Engineering an antibody Fv against a Paenibacillus acyl carrier protein

The target is an acyl carrier protein from Paenibacillus. Its binding site combines a helical surface, bearing both hydrophobic and charged side chains, with an adjoining acidic loop.

Target sequence: MDPSQQIRELIIEVTKLEQDTPFSPDLPLSELGLHSMRVVELIVKLETAFDIEISDDVTVEDFQTLQHIISLVEGILNE

Starting Fv: VH: QVQLVQSGAEVKKPGASVKVSCKASGYGFDFPLIGWFRQAPGQGLEWIGDISWSDGETNYNEIFKGKATMTADTSTNTAYMELSSLRSEDTAVYYCSRTRLLYIYAYWGQGTLVTVSS VL: DIQMTQRPDSLSASVGDRVTMSCKSSQSLYDENLEVDLLTWYQQKPGQPPKLLIYWASKRRSGVPDRFSGSGSGTDFTFTISSLQPEDIATYYCQNALTVFTTFGQGTKVEIK

Modelled complex:
Amino acid sequence: MDPSQQIRELIIEVTKLEQDTPFSPDLPLSELGLHSMRVVELIVKLETAFDIEISDDVTVEDFQTLQHIISLVEGILNE
Amino acid sequence: QVQLVQSGAEVKKPGASVKVSCKASGYGFDFPLIGWFRQAPGQGLEWIGDISWSDGETNYNEIFKGKATMTADTSTNTAYMELSSLRSEDTAVYYCSRTRLLYIYAYWGQGTLVTVSS
Amino acid sequence: DIQMTQRPDSLSASVGDRVTMSCKSSQSLYDENLEVDLLTWYQQKPGQPPKLLIYWASKRRSGVPDRFSGSGSGTDFTFTISSLQPEDIATYYCQNALTVFTTFGQGTKVEIK
């Protein structure tokens, strides 16, 4: 599965949105309710889905939008 | 890099108190806890309690309630644990540790030996 | 509280041997939301703090040699060293990472014979 589609589906799952909810890759994910423990849940699901370890120095900016998360995950996968 | 540095070893008499410090790295956007653990000579790890960096909320192991007091100073990135009414069986190495992703204790201080003897 | 029981208390093996040990929890450590078993394994060498090796029962922390592995689910977990090395002399602990009330197993001490 395409990483970007897989990441989108995880965001929808964690934020409890309806399947197929459209949103721009540039939309601030806080507007979809991605706060607090939902960010922790998303990190766990990303690490398990892609078999990666996301660094502790990752910032709120790296999780602002779908596009930021795609770039983060693809950066780790291409190491 | 996340690093935890604890205060140095202490020698105390029974009935005294000790306050151990743990200077921790800054935090990203997960909600780290600073946990405190005791390891008596030749024994396993025993959880004392934890404190949240974000709101200062604490959880104590029941056997340490009234014995241990945990605080945090976010302006200096330092957590503290004070043990009161020390007894010889409190002789142990005391560790601080920072969580990664809920209750996974990924980062550990070097340990602080507290020796209680008359 | 969730009780964690490790077996054996100690073992002695030769360099190159496959070493296994078990950890049993009194309650399931599976989190249905996160879809992982919240069981963690640590190595502690004498005079050193614990070092995290395995989390979520089977995921190796970055930088941990691949001879270390974890398996199991629910209440029954296994930690394996596929080929024991001299530097692996340590005590190994499992930990309940499901609840804030953290509990450790009593440890399994590994020695070279």
């Amino acid at each position: 599965m395409d990483p970007s589609q897989q990441i989108r589906e995880l965001i929808i799952e964690v934020t409890k949105l309806e399947q197929d909810t459209p949103f721009s890759p540039d939309l601030p994910l806080s507007e979809l309710g991605l706060h607090s423990m939902r960010v922790v849940e998303l990190i766990v699901k990303l690490e398990t889905a892609f078999d990666i370890e996301i660094s502790d120095d990752v910032t709120v900016e790296d999780f602002q939008t779908l596009q930021h998360i795609i770039s983060l995950v693809e950066g780790i996968l291409n190491e | 890099q996340v690093q935890l540095v604890q205060s140095g070893a202490e020698v105390k008499k029974p009935g005294a108190s000790v306050k151990v410090s743990c200077k921790a790295s800054g935090y990203g956007f997960d909600f780290p806890l600073i946990g405190w653990f005791r390891q008596a000579p030749g024994q396993g790890l025993e959880w004392i309690g934890d404190i949240s960096w974000s709101d200062g909320e604490t959880n104590y192991n029941e056997i340490f309630k009234g014995k241990a007091t945990m605080t945090a100073d976010t302006s200096t990135n330092t957590a503290y644990m004070e043990l009161s009414s020390l007894r010889s069986e409190d002789t142990a190495v005391y560790y601080c540790s920072r969580t990664r992703l809920l209750y996974i204790y990924a980062y550990w201080g070097q340990g602080t030996l507290v020796t209680v003897s008359s | 509280d969730i009780q964690m029981t490790q077996r054996p208390d100690s073992l002695s093996a030769s360099v190159g041997d496959r070493v296994t040990m078990s950890c049993k929890s009194s309650q399931s450590l599976y989190d249905e939301n996160l879809e992982v078993d919240l069981l963690t394994w640590y190595q502690q060498k004498p005079g050193q703090p614990p070092k995290l090796l395995i989390y979520w029962a089977s995921k190796r922390r970055s930088g941990v040699p691949d001879r270390f592995s974890g398996s199991g689910s629910g209440t029954d977990f296994t930690f394996t060293i596929s080929s024991l090395q001299p530097e692996d002399i340590a005590t190994y602990y499992c930990q309940n990472a499901l609840t804030v009330f953290t509990t450790f197993g009593q440890g399994t001490k590994v020695e070279i014979k």

The structures and effects described here are predictions from models, and none has been checked by experiment. Residues are numbered sequentially along each chain. Antibody residues are labelled VH or VL, and all others belong to the target. Each mutant is made from, and compared with, the parent: the best design so far, initially the starting Fv.

1. Substituting VL Asn33 to Ser and VL Lys59 to Asn brings computed binding down. VL Ser33 trades a backbone hydrogen bond to target Lys45 for a hydrogen bond to Glu41. VL Asn59 loses both a salt bridge to Asp51 and a hydrogen bond to the Ile52 backbone. Removing a positive charge beside the acidic loop is a plausible cause.

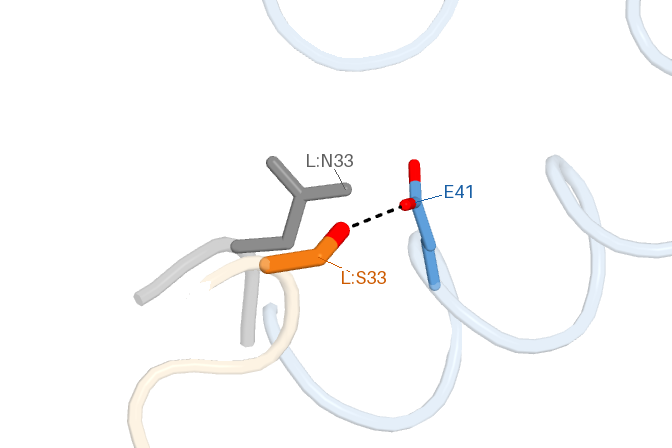
VL Asn33 to Ser near target Glu41, with the old side chain gray, the new one orange and the target blue. The close-ups each come from a single predicted structure, whose polar contacts are dashed; a bond that most other predictions lack is treated as absent in the text.

2. With VH Arg100 to Pro and VL Arg61 to Tyr, computed binding goes down sharply. The mutant cannot be placed reliably on the target. In the parent, VH Arg100 forms salt bridges with Glu47 and Asp56 and donates a hydrogen bond to the Ile54 backbone, none of which proline can do.

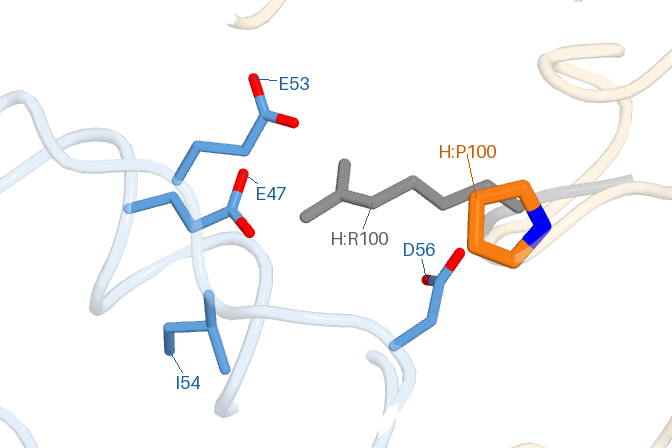
VH Arg100 to Pro, overlaid on the parent's pose, with target Glu47, Glu53, Ile54 and Asp56.

3. VH Gly28 to Leu and VH Phe29 to Leu leave computed binding about level. VH Leu29 keeps most of the ring's contacts, including Val39, Ile43 and Phe63, while VH Leu28 rests against Asp56. In this combination, the hydrophobic patch appears to accept an aliphatic side chain.

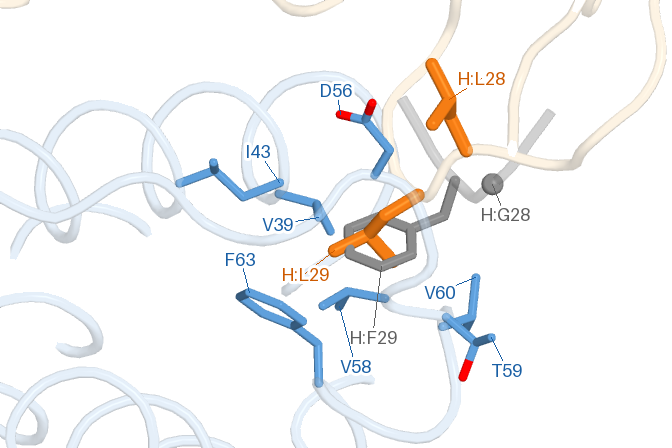
VH Phe29 to Leu and VH Gly28 to Leu, with target Val39, Ile43, Asp56 and Phe63.

4. Combining VH Phe29 to Tyr with VH Tyr107 to Ala sends computed binding up. VH Tyr29 stays against Ile43, Val58 and Phe63, and now also touches Ile54 and hydrogen-bonds to its backbone. VH Ala107 gives up contact with Asp56, while VL Tyr55 gains contact with Glu53. Neither substitution can be credited alone. This mutant becomes the parent.

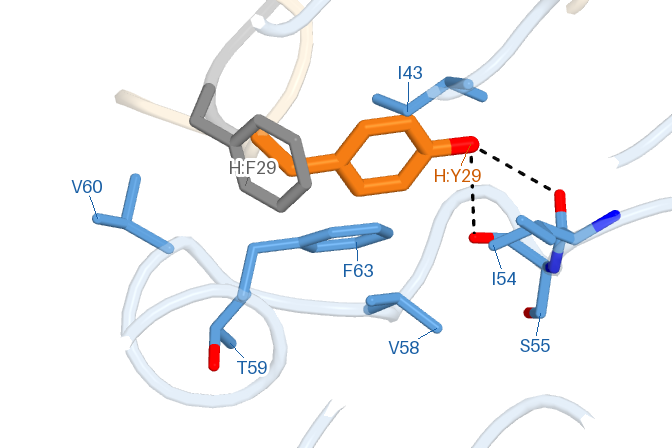
VH Phe29 to Tyr, with target Ile43, Ile54, Val58 and Phe63.

5. Reverting VH Tyr29 to Phe, together with VL Glu32 to Asp, makes little difference to computed binding. VH Phe29 recovers its original contacts, and neither acid at VL position 32 engages the target steadily. The tyrosine hydroxyl therefore seems dispensable, although the parent retains it.

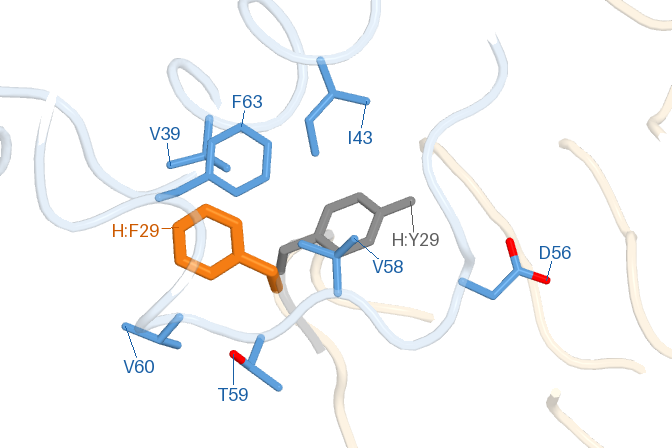
VH Tyr29 to Phe, with target Val39, Ile43, Val58 and Phe63.

6. When VH Tyr29 to Phe is paired instead with VL Leu34 to Phe, computed binding goes far down. VL Phe34 still touches Glu41 and Val44, but VH Phe29 reaches only Ile43 and Val58, and VH Leu102 loses Val40. Since mutant 5 tolerates the reversion, the likelier cause is the bulkier VL residue, which may shift the Fv on the helix.

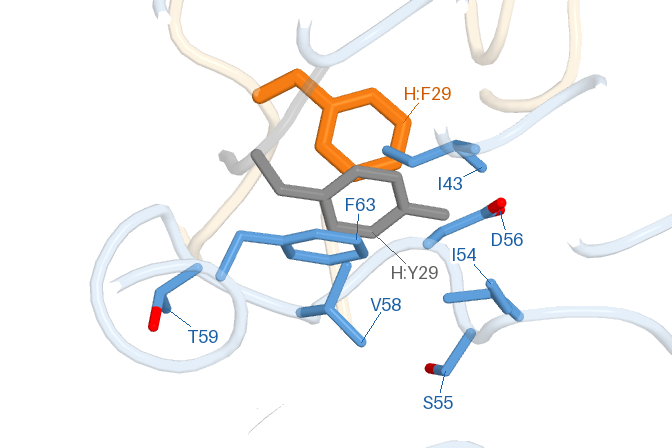
VH Tyr29 to Phe, with target Ile43, Ile54, Val58 and Phe63.

7. VH Gly28 to Leu, VH Arg100 to Tyr and VL Arg61 to Gln drive computed binding steeply down. No dependable complex emerges. In the parent, the two arginines between them pair with Glu47, Glu53 and Asp56, so neutral replacements probably leave this acidic cluster poorly matched.

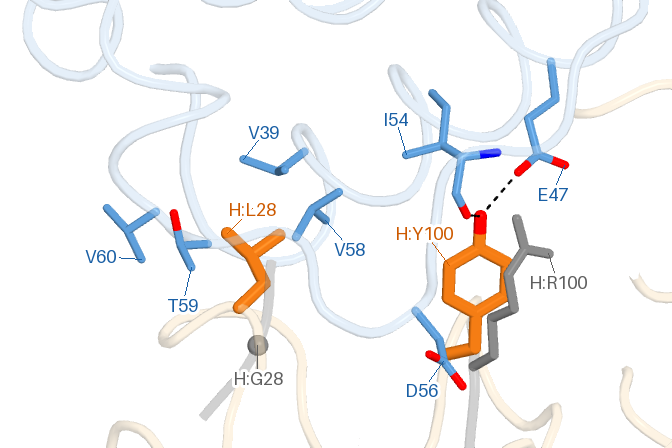
VH Arg100 to Tyr and VH Gly28 to Leu, with target Glu47, Ile54, Asp56 and Val58.

8. After VH Arg98 to Leu and VH Leu101 to Arg, computed binding is down by a large margin. VH position 98 has no steady contact in either parent or mutant. VH Arg101 abandons the leucine's contact with Ile43 for Glu47 and the Ile54 backbone, both partners of VH Arg100 in the parent, and VH Tyr29 loses much of its packing. The new salt bridge apparently cannot repay the lost hydrophobic contact.

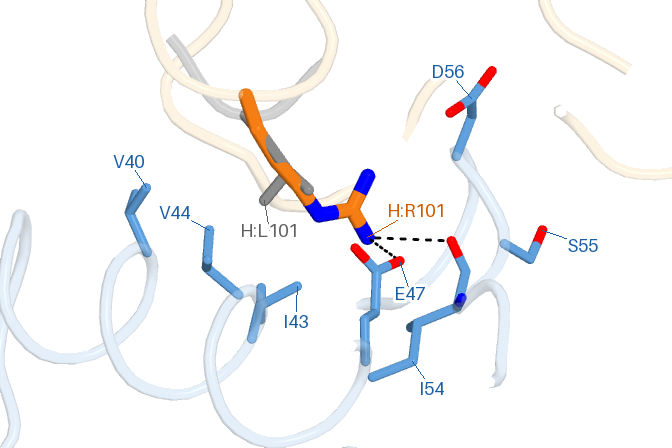
VH Leu101 to Arg, with target Ile43, Glu47 and Ile54.

9. VH Gly28 to Ser with VH Tyr29 to Asn takes computed binding a long way down. VH Ser28 only grazes the target, and VH Asn29 keeps none of the tyrosine's contacts. A short, polar amide seems a poor partner for Ile43, Val58 and Phe63.

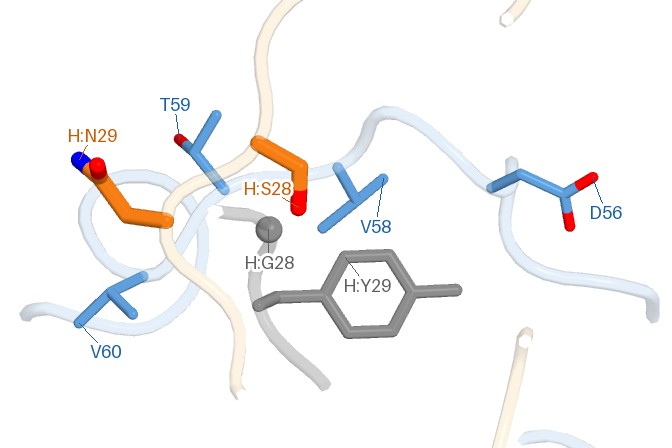
VH Tyr29 to Asn and VH Gly28 to Ser, with the parent overlaid on the new pose, near target Asp56, Val58 and Thr59.

10. With VH Tyr29 to Trp, VH Pro32 to Gln and VL Ser62 to Gly, computed binding goes up. The broad indole spans Val39, Val58, Thr59, Val60 and Phe63, and VH Trp29 hydrogen-bonds to the Val58 backbone. VH Gln32 makes no lasting contact, and VL Gly62 loses a side-chain hydrogen bond to Glu53 but keeps the backbone one. Tryptophan is a plausible contributor, though its effect is not isolated. All three substitutions pass into the new parent.

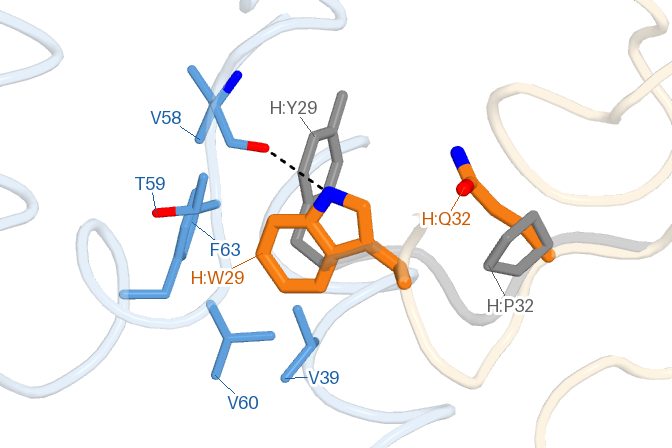
VH Tyr29 to Trp and VH Pro32 to Gln, with the previous parent overlaid on the new pose, near target Val39, Val58 and Phe63.

11. VH Leu101 to Phe, VH Leu102 to Tyr and VL Lys59 to Asn push computed binding far down. The mutant's position on the target is uncertain. The parent's leucines lie against Ile43 and Val40, where aromatic rings may be too bulky, and asparagine cannot replace the lysine's salt bridge to Asp51.

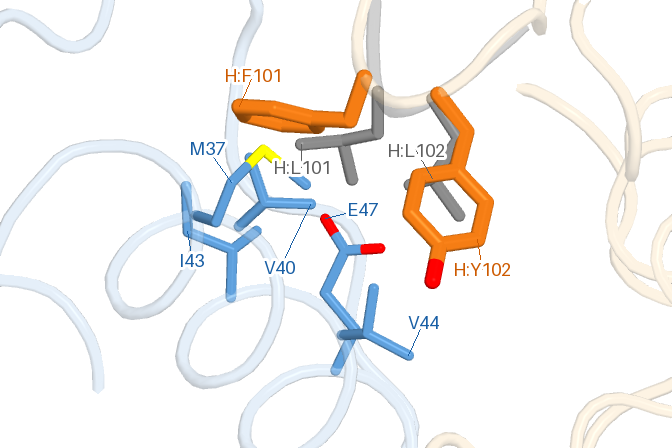
VH Leu101 to Phe and VH Leu102 to Tyr, overlaid on the parent's pose, with target Val40, Ile43 and Val44.

12. Substituting VH Tyr103 to Arg, VH Ile104 to Ala and VH Ala107 to Tyr moves computed binding up. Restored VH Tyr107 lies against Asp56 and hydrogen-bonds to it, while VH Trp29 shifts its packing from Val39 and Val58 to Ile43, Ile54 and Asp56. VH positions 103 and 104 have no steady contact before or after, but may influence loop shape or overall charge. Because mutant 4 improves while losing VH Tyr107, that residue's value may depend on its surroundings. This mutant is the new parent.

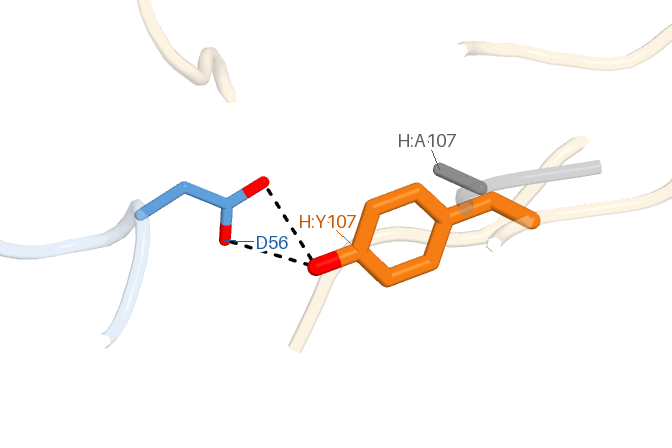
VH Ala107 to Tyr, with target Asp56.

13. VH Phe31 to Met, VL Tyr55 to Lys and VL Arg61 to Asn bring computed binding down heavily. VH Met31 keeps Val40 but exchanges Ile43 for Met37. VL Lys55 leaves Glu53 for a salt bridge with Glu47, and VL Asn61 scarcely reaches Glu53. Uncovering Glu53 may be costly, as may the accompanying loss of VH Trp29 contacts with the target loop.

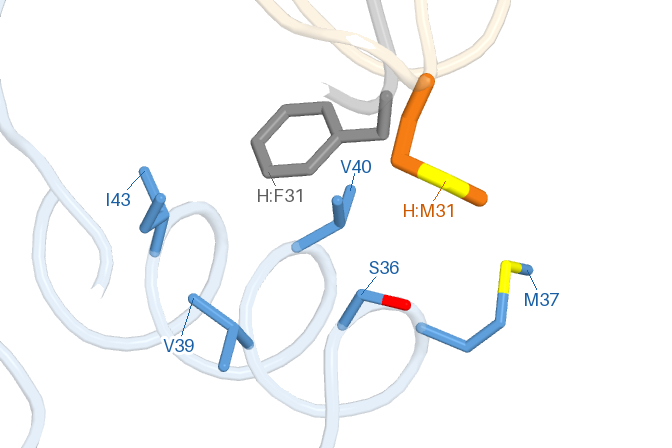
VH Phe31 to Met, with target Met37, Val40 and Ile43.

14. For VL Asn33 to Arg plus VL Arg61 to Asn, computed binding goes down. VL Arg33 gains a salt bridge to Glu41, but VL Asn61 loses the one to Glu53, and VL Tyr55 no longer packs there. Net charge is unchanged, which suggests that the placement of a positive charge matters.

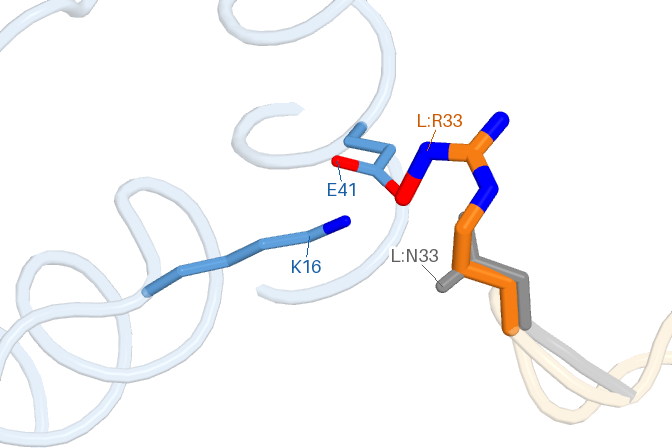
VL Asn33 to Arg, with target Lys16 and Glu41.

15. VH Tyr107 to Val and VL Tyr55 to Trp move computed binding down. VH Val107 loses hold of Asp56, and VL Trp55 touches Glu53 without hydrogen-bonding to it. In this parent, tyrosine may suit both sites because it offers a ring for packing and a hydroxyl for the carboxylate.

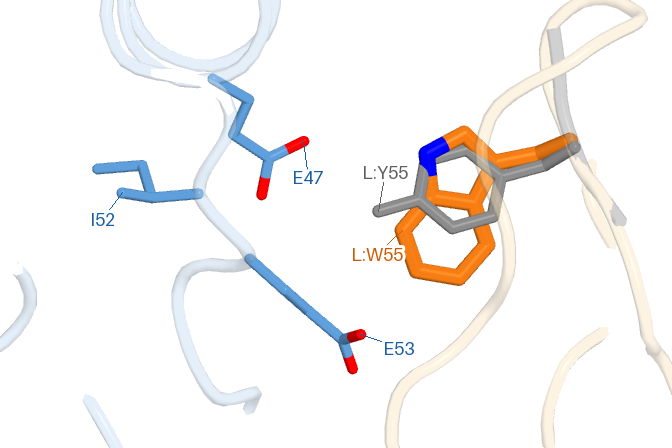
VL Tyr55 to Trp, with target Glu47, Ile52 and Glu53.

16. With VH Gly28 to Asn, VH Trp29 to Leu and VL Val36 to Met, computed binding goes down steeply. VH Leu29 touches only Thr59, giving up the tryptophan's packing and hydrogen bond. VH Asn28 has no stable partner, and VL Met36 settles against Val44 while VH Leu101 loses it. Leucine stands in for phenylalanine in mutant 3, but appears unable to replace the larger tryptophan in this setting.

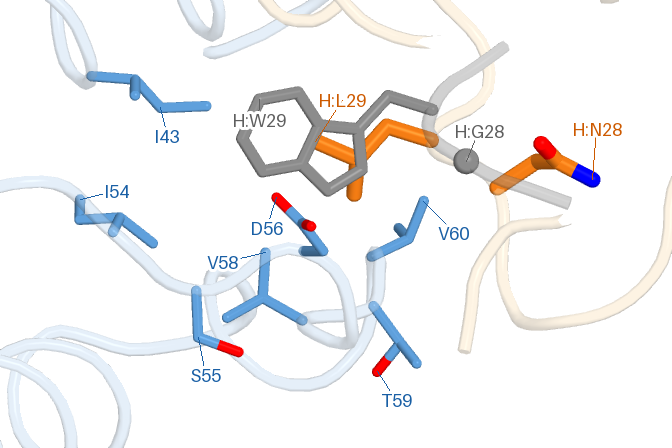
VH Trp29 to Leu and VH Gly28 to Asn, with target Ile43, Ile54, Asp56 and Thr59.

17. Pairing VH Phe31 to Ile with VL Arg61 to His sends computed binding down. VH Ile31 retains Val40 but loses Ile43, and VL His61 offers Glu53 a hydrogen bond in place of packing and a salt bridge. Either shorter side chain could account for the decline.

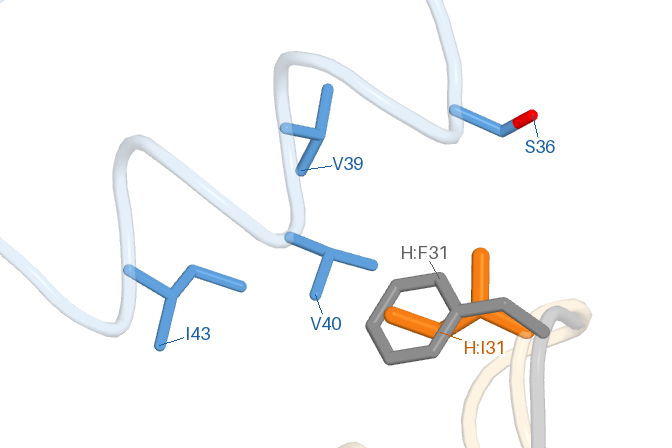
VH Phe31 to Ile, with target Val40 and Ile43.

18. VH Arg100 to Glu, VH Tyr107 to Arg and VL Tyr55 to His take computed binding far down. VH Glu100 loses the bonds to Glu47 and the Ile54 backbone and sits against Asp56, where like charges probably repel. VL His55 loses Glu53. New salt bridges from VH Arg107 to Asp56 and Asp57 do not appear to compensate.

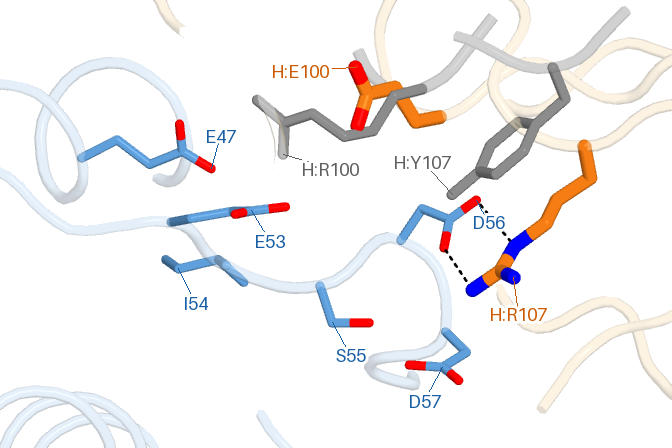
VH Arg100 to Glu and VH Tyr107 to Arg, with target Glu47, Ile54, Asp56 and Asp57.

Mutant 12 is the best design overall, with computed binding far above that of the starting Fv and a confidently predicted interface. It carries VH Phe29 to Trp, VH Pro32 to Gln, VH Tyr103 to Arg, VH Ile104 to Ala and VL Ser62 to Gly.

Final Fv: VH: QVQLVQSGAEVKKPGASVKVSCKASGYGWDFQLIGWFRQAPGQGLEWIGDISWSDGETNYNEIFKGKATMTADTSTNTAYMELSSLRSEDTAVYYCSRTRLLRAYAYWGQGTLVTVSS VL: DIQMTQRPDSLSASVGDRVTMSCKSSQSLYDENLEVDLLTWYQQKPGQPPKLLIYWASKRRGGVPDRFSGSGSGTDFTFTISSLQPEDIATYYCQNALTVFTTFGQGTKVEIK

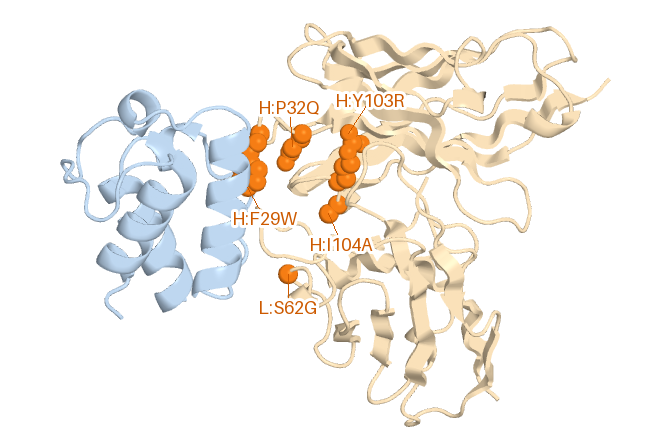
The final complex, with the target pale blue, the Fv pale orange and side chains that differ from the start as orange spheres.

The predictions favor a binder that covers the target's hydrophobic surface and meets the neighbouring acids with well-placed positive charges. For the hydrophobic surface, they favor a large aromatic residue at VH position 29, tryptophan in the best design, and VH Phe31 across Val40 and Ile43. Leucines at VH positions 101 and 102 and VL position 34 complete the packing around Val40, Ile43 and Val44. For the acids, they favor VH Arg100 at Glu47 and the Ile54 backbone, VL Lys59 at Asp51 and VL Arg61 at Glu53, supported in the final design by hydrogen bonds from VL Tyr55 to Glu53 and from VH Tyr107 and VH Gln32 to Asp56.

Because every mutant combines substitutions, these preferences remain inferences. The predictions argue against a small polar residue at VH position 29, aromatic or charged replacements for the three leucines, and removal of any of those three positive charges, even in exchange for a salt bridge elsewhere.